Client: The target is a glyoxalase from Alphaproteobacteria: MQFDHIGVVVKTLRRGRDLLGPPLRIRAWTREWEDPVNKVHVQFGHDASGVCYELIAPLGEESPVALALKQKSRILNHVAYLVEDLAAERERLRDAHCLPIAEPNPAVAYGGRPIQFFMSPLSLIIELIEAPGHKHQILPEG

The starting nanobody, numbered sequentially like the target, is: QVQLVESGGGLVQPGRSLRLSCAASGYSIKGFWIAWYRQAPGKQRELVASINAADQTSYADSVKGRFTISRDNGKNTVYLQMNSLKPEDTAVYYCNVIFTNYWGQGTQVTVSS

Computed backbone of the complex, before any changes:
């Protein structure tokens, strides 16, 4: 597995950039992605250490993150890893008592490659992304 | 304020059925991912079943084929139908809105002869 990002729930992508960027010194971001399957807007940026953060804003009132925003819970939402074989890693996570929250879905930010979320025994949410070697394309600041 | 209230627990004989309800108030559950967890005395809380906004479901191996999670958005309620109950299903059952820390107070299920 290769670390991909820490997911952070925000009201809008613009507010997320304005409020998370300065304290973490994230100066440039990917394009914005609209993902109607997963009902979110997402955008990625790297801090100075190369740690990737995903801003996650709800797409509509039925978005799975809309309630988290209302109650300000699980704003630091999940950790995500790139994998070569999602099925194999899913079975390994089951042996570690991590259960899938749902079936895999395509994600627009990864070129339609499948992602899947898991609930760990510590209540940490883990995302697996079958997009080995994926690199986020940071746009120039200007 | 979102509140979750579990109900439907009780004392039943092995092989019987129970239906648990998780009634939400203060916010619509439409579009949310809901899970049932259980905790037996002296054990860690374990995930039993989940349902996402598209009604896709997942189950722990220990309950697959016996338990069914479902959702009624009109009643703002999630259900856990528990068939063929076994003594090892004895636990306090909780519902949770996935991606949040919203939990109900729990409902006791006891399976005993």

Consultant: Every structure and outcome here reflects a computed picture of the interface rather than a laboratory measurement.

Client: The binder's F99, in CDR3, rests against target P64, F117 and I125. Would you rate F99S positive, negative or null for affinity?

Consultant: Negative, by the prediction. No reliable bound arrangement emerges, probably because serine is too small and polar to cover that hydrophobic patch. The starting design remains the reference, meaning the best so far, on which each candidate is built.

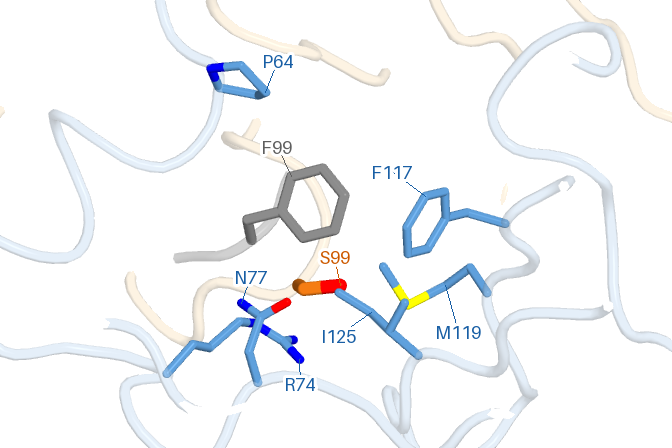
F99S near target P64, F117 and I125, with the old side chain gray, the new one orange and target residues blue. The close-ups each come from a single predicted structure, whose polar contacts are dashed; the description keeps to bonds found in a majority of the models.

Client: S58, in CDR2, hydrogen-bonds to the backbone of target P100. Would S58F help or hurt the interaction?

Consultant: It is predicted to help greatly. The ring lies along target L99, P100, I101, A102 and E103, and binder N52 gains a hydrogen bond to the target's I101 backbone. Covering this loop broadly seems worth much more than serine's single bond. This candidate becomes the reference.

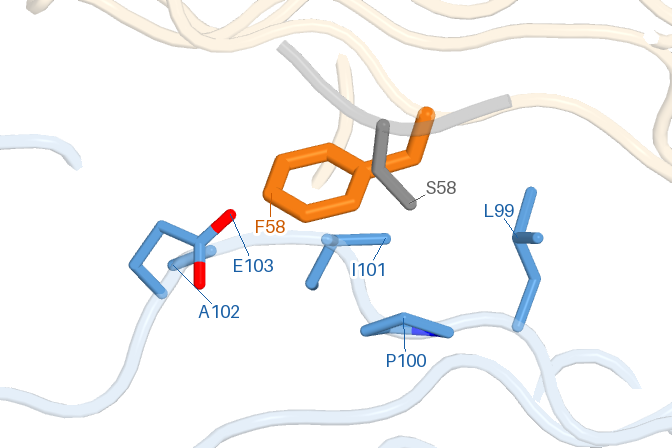
S58F beside the target loop from L99 to E103.

Client: F32, in CDR1, touches target L67. Where does F32G land relative to the reference?

Consultant: Far below it, as modelled. Glycine makes no lasting contact, and other binder contacts with target K70, Q71 and L99 disappear. Losing the ring may loosen the fit in this particular design.

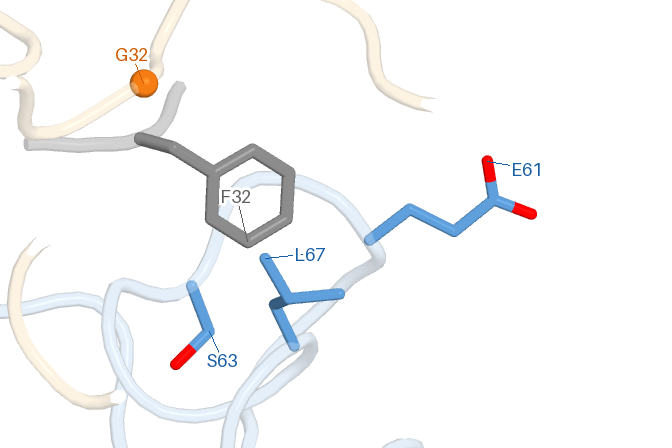
F32G with target E61, S63 and L67.

Client: Y27, also in CDR1, lies against target L67 and K70. How would Y27F change engagement?

Consultant: It weakens predicted engagement. Phenylalanine keeps L67 but loses K70, and hydrogen bonds shift elsewhere. A polar tip may suit the neighborhood of that lysine better than a bare ring.

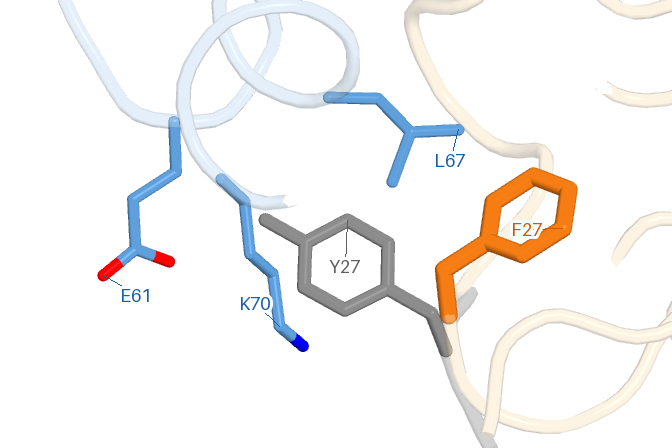
Y27F near target L67 and K70.

Client: S50, in CDR2, only grazes target P100 and I101. Is S50L an upgrade for binding?

Consultant: No, a predicted downgrade. Leucine reaches target L99 and I101, but binder V2 and Y102 both lose target L67. Its bulk may nudge the binder out of position, so a local gain costs contacts elsewhere.

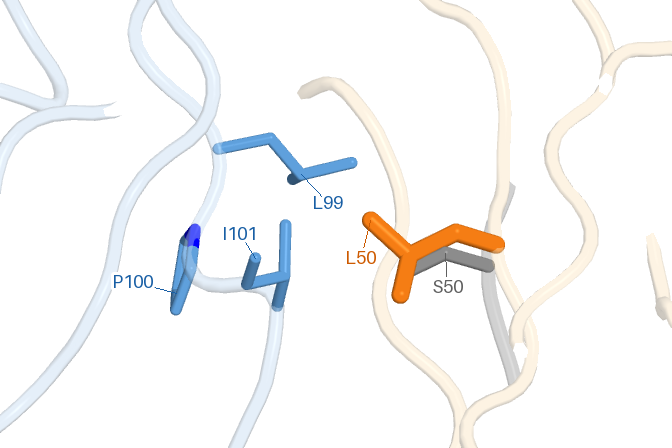
S50L beside target L99, P100 and I101.

Client: Y59, in CDR2, just brushes target L99. With Y59D as the only difference, would binding stay the same?

Consultant: No, it is expected to fall sharply. Aspartate finds no steady partner, binder L47 loses target M119, and binder N52 and Q56 lose their bonds to the target backbone, though some other contacts appear. The tyrosine may support the surrounding binding surface.

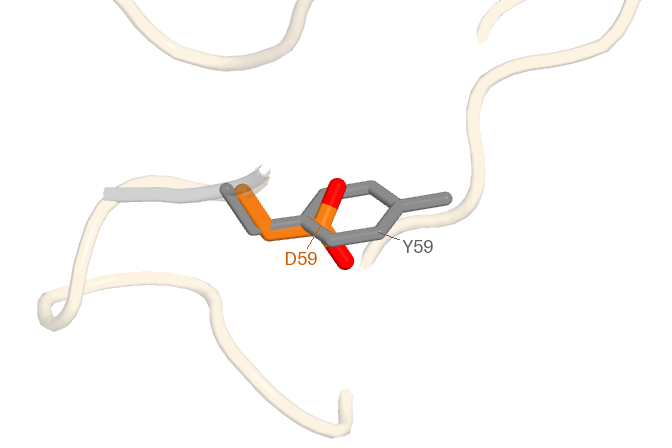
Y59D, with no target residue close enough to be drawn.

Client: Binder F99 now contacts target P64 and I125. Is F99V positive, negative or null for affinity?

Consultant: Strongly negative in the prediction, with no convincing placement on the target. Since valine and serine both fall short, hydrophobicity alone seems insufficient, and the ring's reach probably matters.

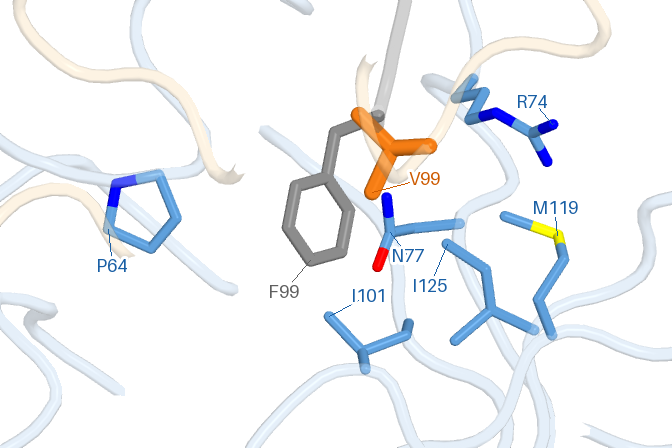
F99V with target P64, M119 and I125.

Client: Binder F58 spans target L99 through E103. Would F58N help or hurt?

Consultant: Hurt badly, as computed. The binder's position becomes uncertain, presumably because a small polar amide cannot replace the ring's broad nonpolar face.

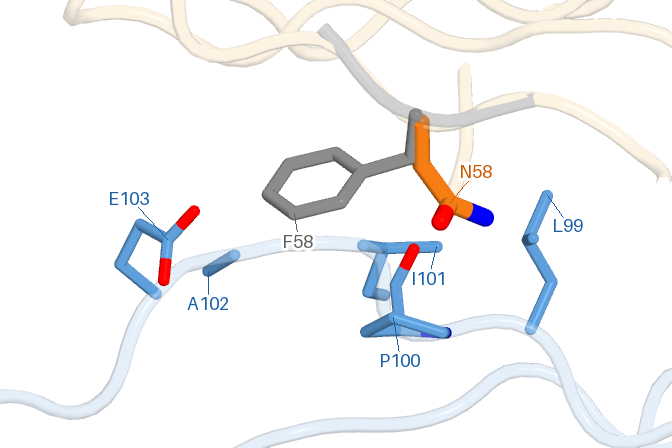
F58N beside target residues L99 to E103.

Client: And where does F58Y, replacing the same ring on that loop, land?

Consultant: Far below the reference in predicted binding, again without a dependable pose. Only a hydroxyl is added, so the site may lack room or a bonding partner for it.

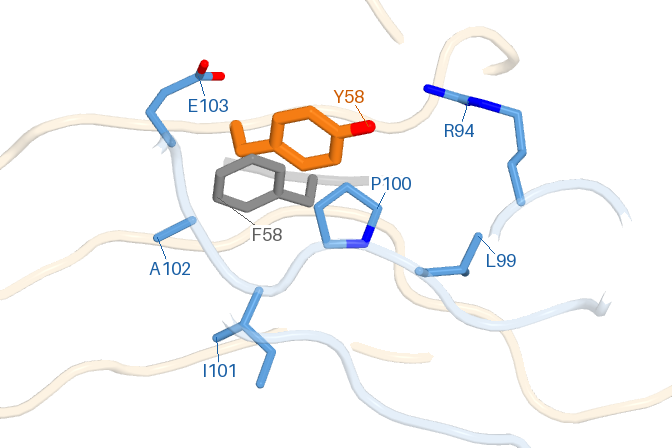
F58Y with target R94 and residues L99 to E103.

Client: Binder S50 grazes target P100 and I101, and binder Y59 grazes target L99. T100, in CDR3, touches target L67 and bonds through its backbone to target R74. How would S50D, Y59W and T100S together change engagement?

Consultant: They greatly weaken modelled engagement, leaving no trustworthy complex. A charge beside a nonpolar loop or an oversized ring could be responsible, but this candidate cannot separate the three replacements.

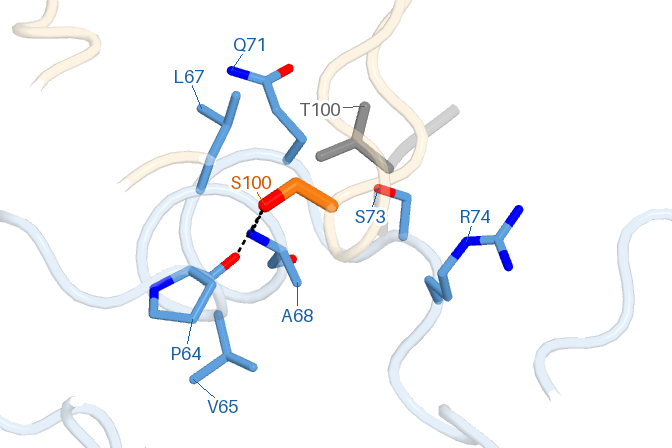
T100S, one of the three replacements, near target L67, S73 and R74.

Client: I98, in CDR3, sits against target I101. Is I98F an upgrade?

Consultant: No, a large predicted downgrade, with no well-defined docking. The rigid, larger ring may not fit where isoleucine does.

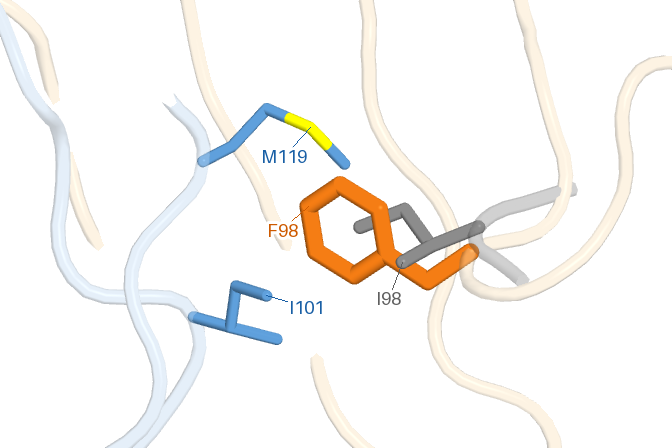
I98F beside target I101 and M119.

Client: Binder N101, in CDR3, touches target S73 and bonds through its backbone to target Q71 and S73. With N101Y alone, would binding hold steady?

Consultant: No, predicted binding drops steeply. Tyrosine contacts S73 and R74 and keeps the S73 bond, but the Q71 bond goes, and neighboring binder Y102 loses target L67 and Q71. The added bulk seems to displace that neighbor.

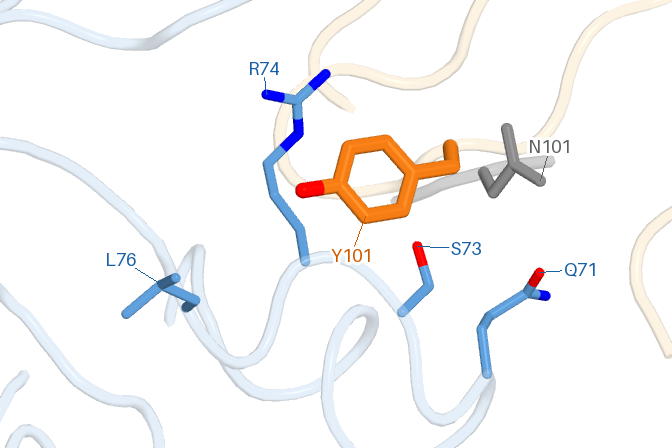
N101Y with target Q71, S73 and R74.

Client: Returning to binder I98 and its contact with target I101, how would you rate I98N for affinity?

Consultant: Strongly negative, as predicted, and no credible pose remains. Together with I98F, this suggests the position needs both nonpolar character and a shape like isoleucine's.

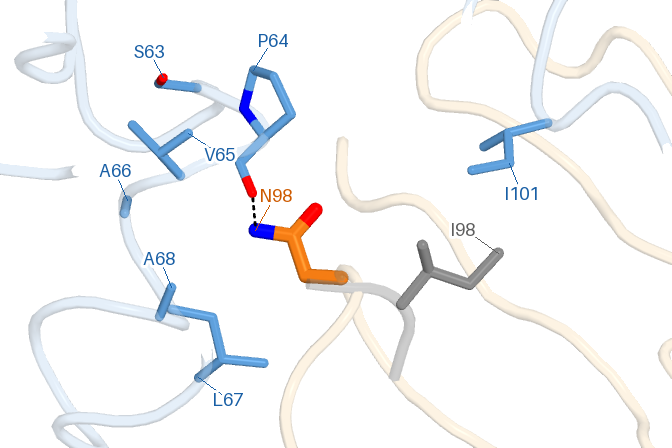
I98N with target P64, L67 and I101.

Client: Binder S50 still skims target P100 and I101. Would S50P help or hurt?

Consultant: It is expected to help. Proline meets target L99 and I101, as leucine does, but sacrifices no contacts elsewhere. Its compact ring probably fills the space without crowding. S50P joins S58F in the reference.

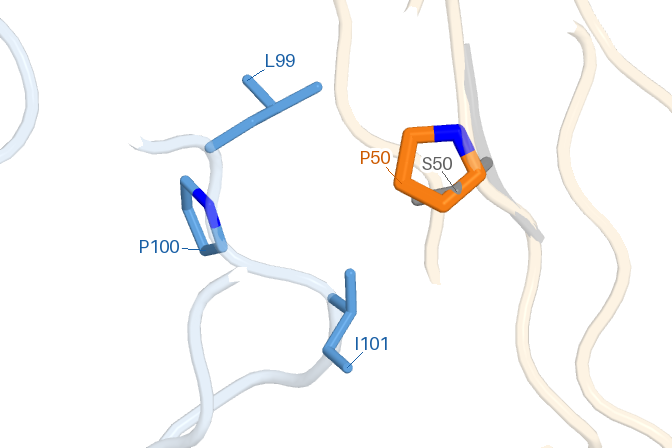
S50P beside target L99, P100 and I101.

Client: In this reference, binder Y27 touches and hydrogen-bonds to target K70. Where does Y27E land?

Consultant: About on par, computationally. Glutamate only brushes target L67 and K70, and binder N101 loses its backbone bond to target S73. A negative charge near the lysine might offset the lost packing. The reference keeps tyrosine.

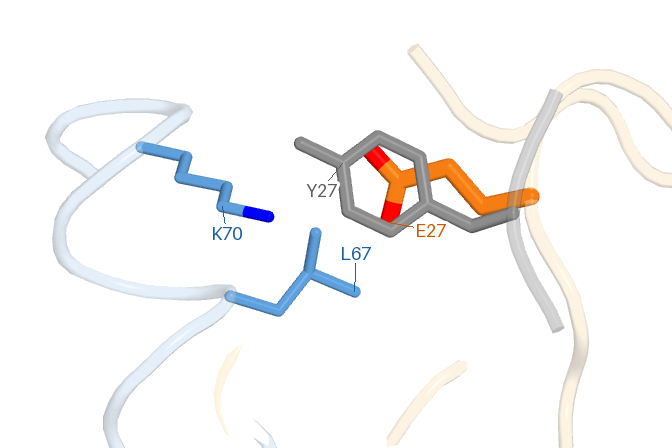
Y27E near target L67 and K70.

Client: Binder T100 rests on target L67. How would T100S by itself change engagement?

Consultant: It leaves predicted engagement about unchanged and is not kept. Serine retains L67 and adds hydrogen bonds with target S73 and the A68 backbone, so extra bonds need not mean improvement. The earlier triple's decline thus more likely involves S50D or Y59W, although the reference differs.

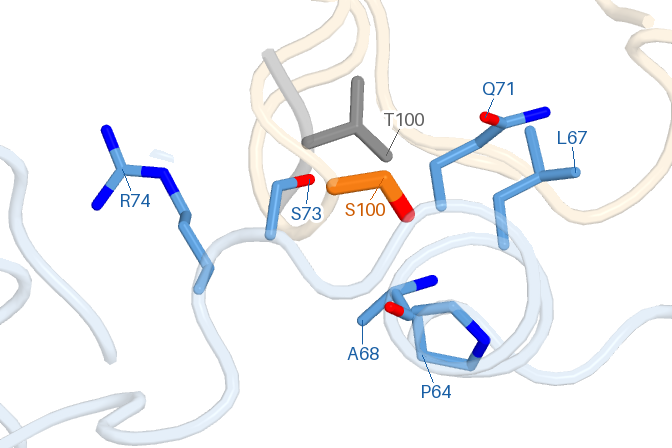
T100S with target L67, A68 and S73.

Client: K30, in CDR1, forms a salt bridge with target E62. Is K30N an upgrade?

Consultant: No, it is modelled as a sideways move, so lysine stays. Asparagine loses the bridge and hardly reaches E62. The pair may contribute little, as often happens when water competes for charged groups.

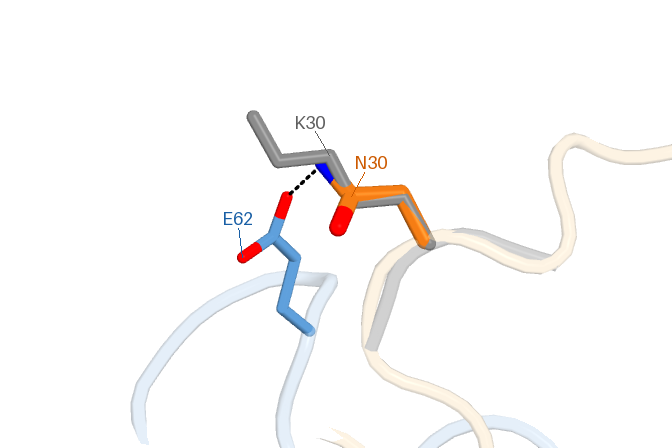
K30N beside target E62.

Client: Binder F32 touches target L67, D55 in CDR2 has no steady target contact, and binder N101 bonds through its backbone to target Q71 and S73. If F32G, D55G and N101D were the only differences, would binding remain the same?

Consultant: No, it is predicted to increase, and all three enter the reference. Neither glycine holds onto the target, and binder Y27 loses target K70. Binder D101 keeps the Q71 backbone bond, hydrogen-bonds to S73 and forms a salt bridge with target R74. That pairing is a plausible contributor, but no candidate isolates it. F32G alone is strongly unfavorable in an earlier reference, so its cost may be outweighed here or depend on its surroundings.

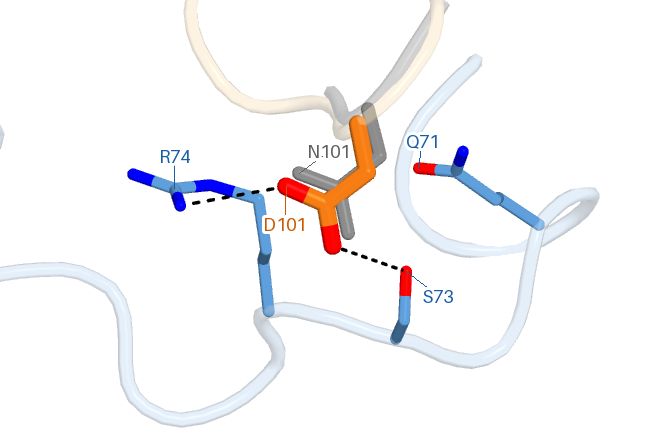
N101D, one of the three replacements, with target Q71, S73 and R74.

Client: Which design is best overall?

Consultant: That candidate, carrying F32G, S50P, D55G, S58F and N101D. Its interface is confidently modelled, and its predicted binding is far better than the starting design's. Its sequence is: QVQLVESGGGLVQPGRSLRLSCAASGYSIKGGWIAWYRQAPGKQRELVAPINAAGQTFYADSVKGRFTISRDNGKNTVYLQMNSLKPEDTAVYYCNVIFTDYWGQGTQVTVSS

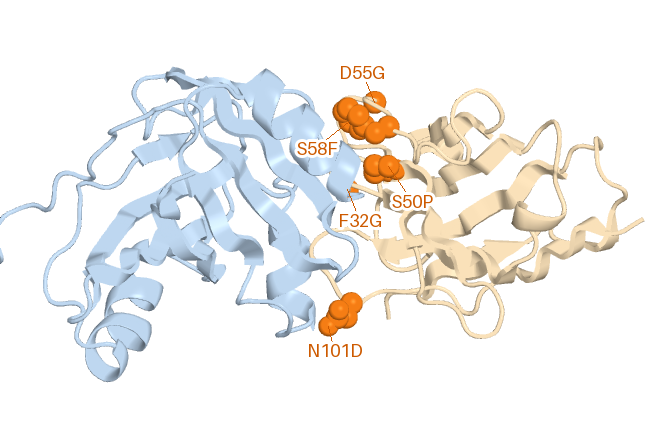
The whole final complex, with the target pale blue, the binder pale orange and side chains that differ from the start as orange spheres.

Client: What does this target want from a binder?

Consultant: The predictions favor closely fitted nonpolar side chains on the target loop from L99 to E103: phenylalanine at binder position 58, compact proline at 50 and isoleucine at 98. They also favor phenylalanine at binder 99, against target P64 and I125, and keeping tyrosine at 59 despite its slight contact. Aspartate at binder 101 appears to suit target R74, though its support comes only from a combination.

Binder positions 27, 30 and 100 are more forgiving, accepting glutamate, asparagine and serine respectively, although phenylalanine at 27 fares worse. The predictions disfavor shrinking the rings at 58 and 99, adding a hydroxyl at 58, placing aspartate at 59 or asparagine at 98, and removing the ring at 32 on its own. They also argue against too much bulk: leucine at 50, phenylalanine at 98 and tyrosine at 101.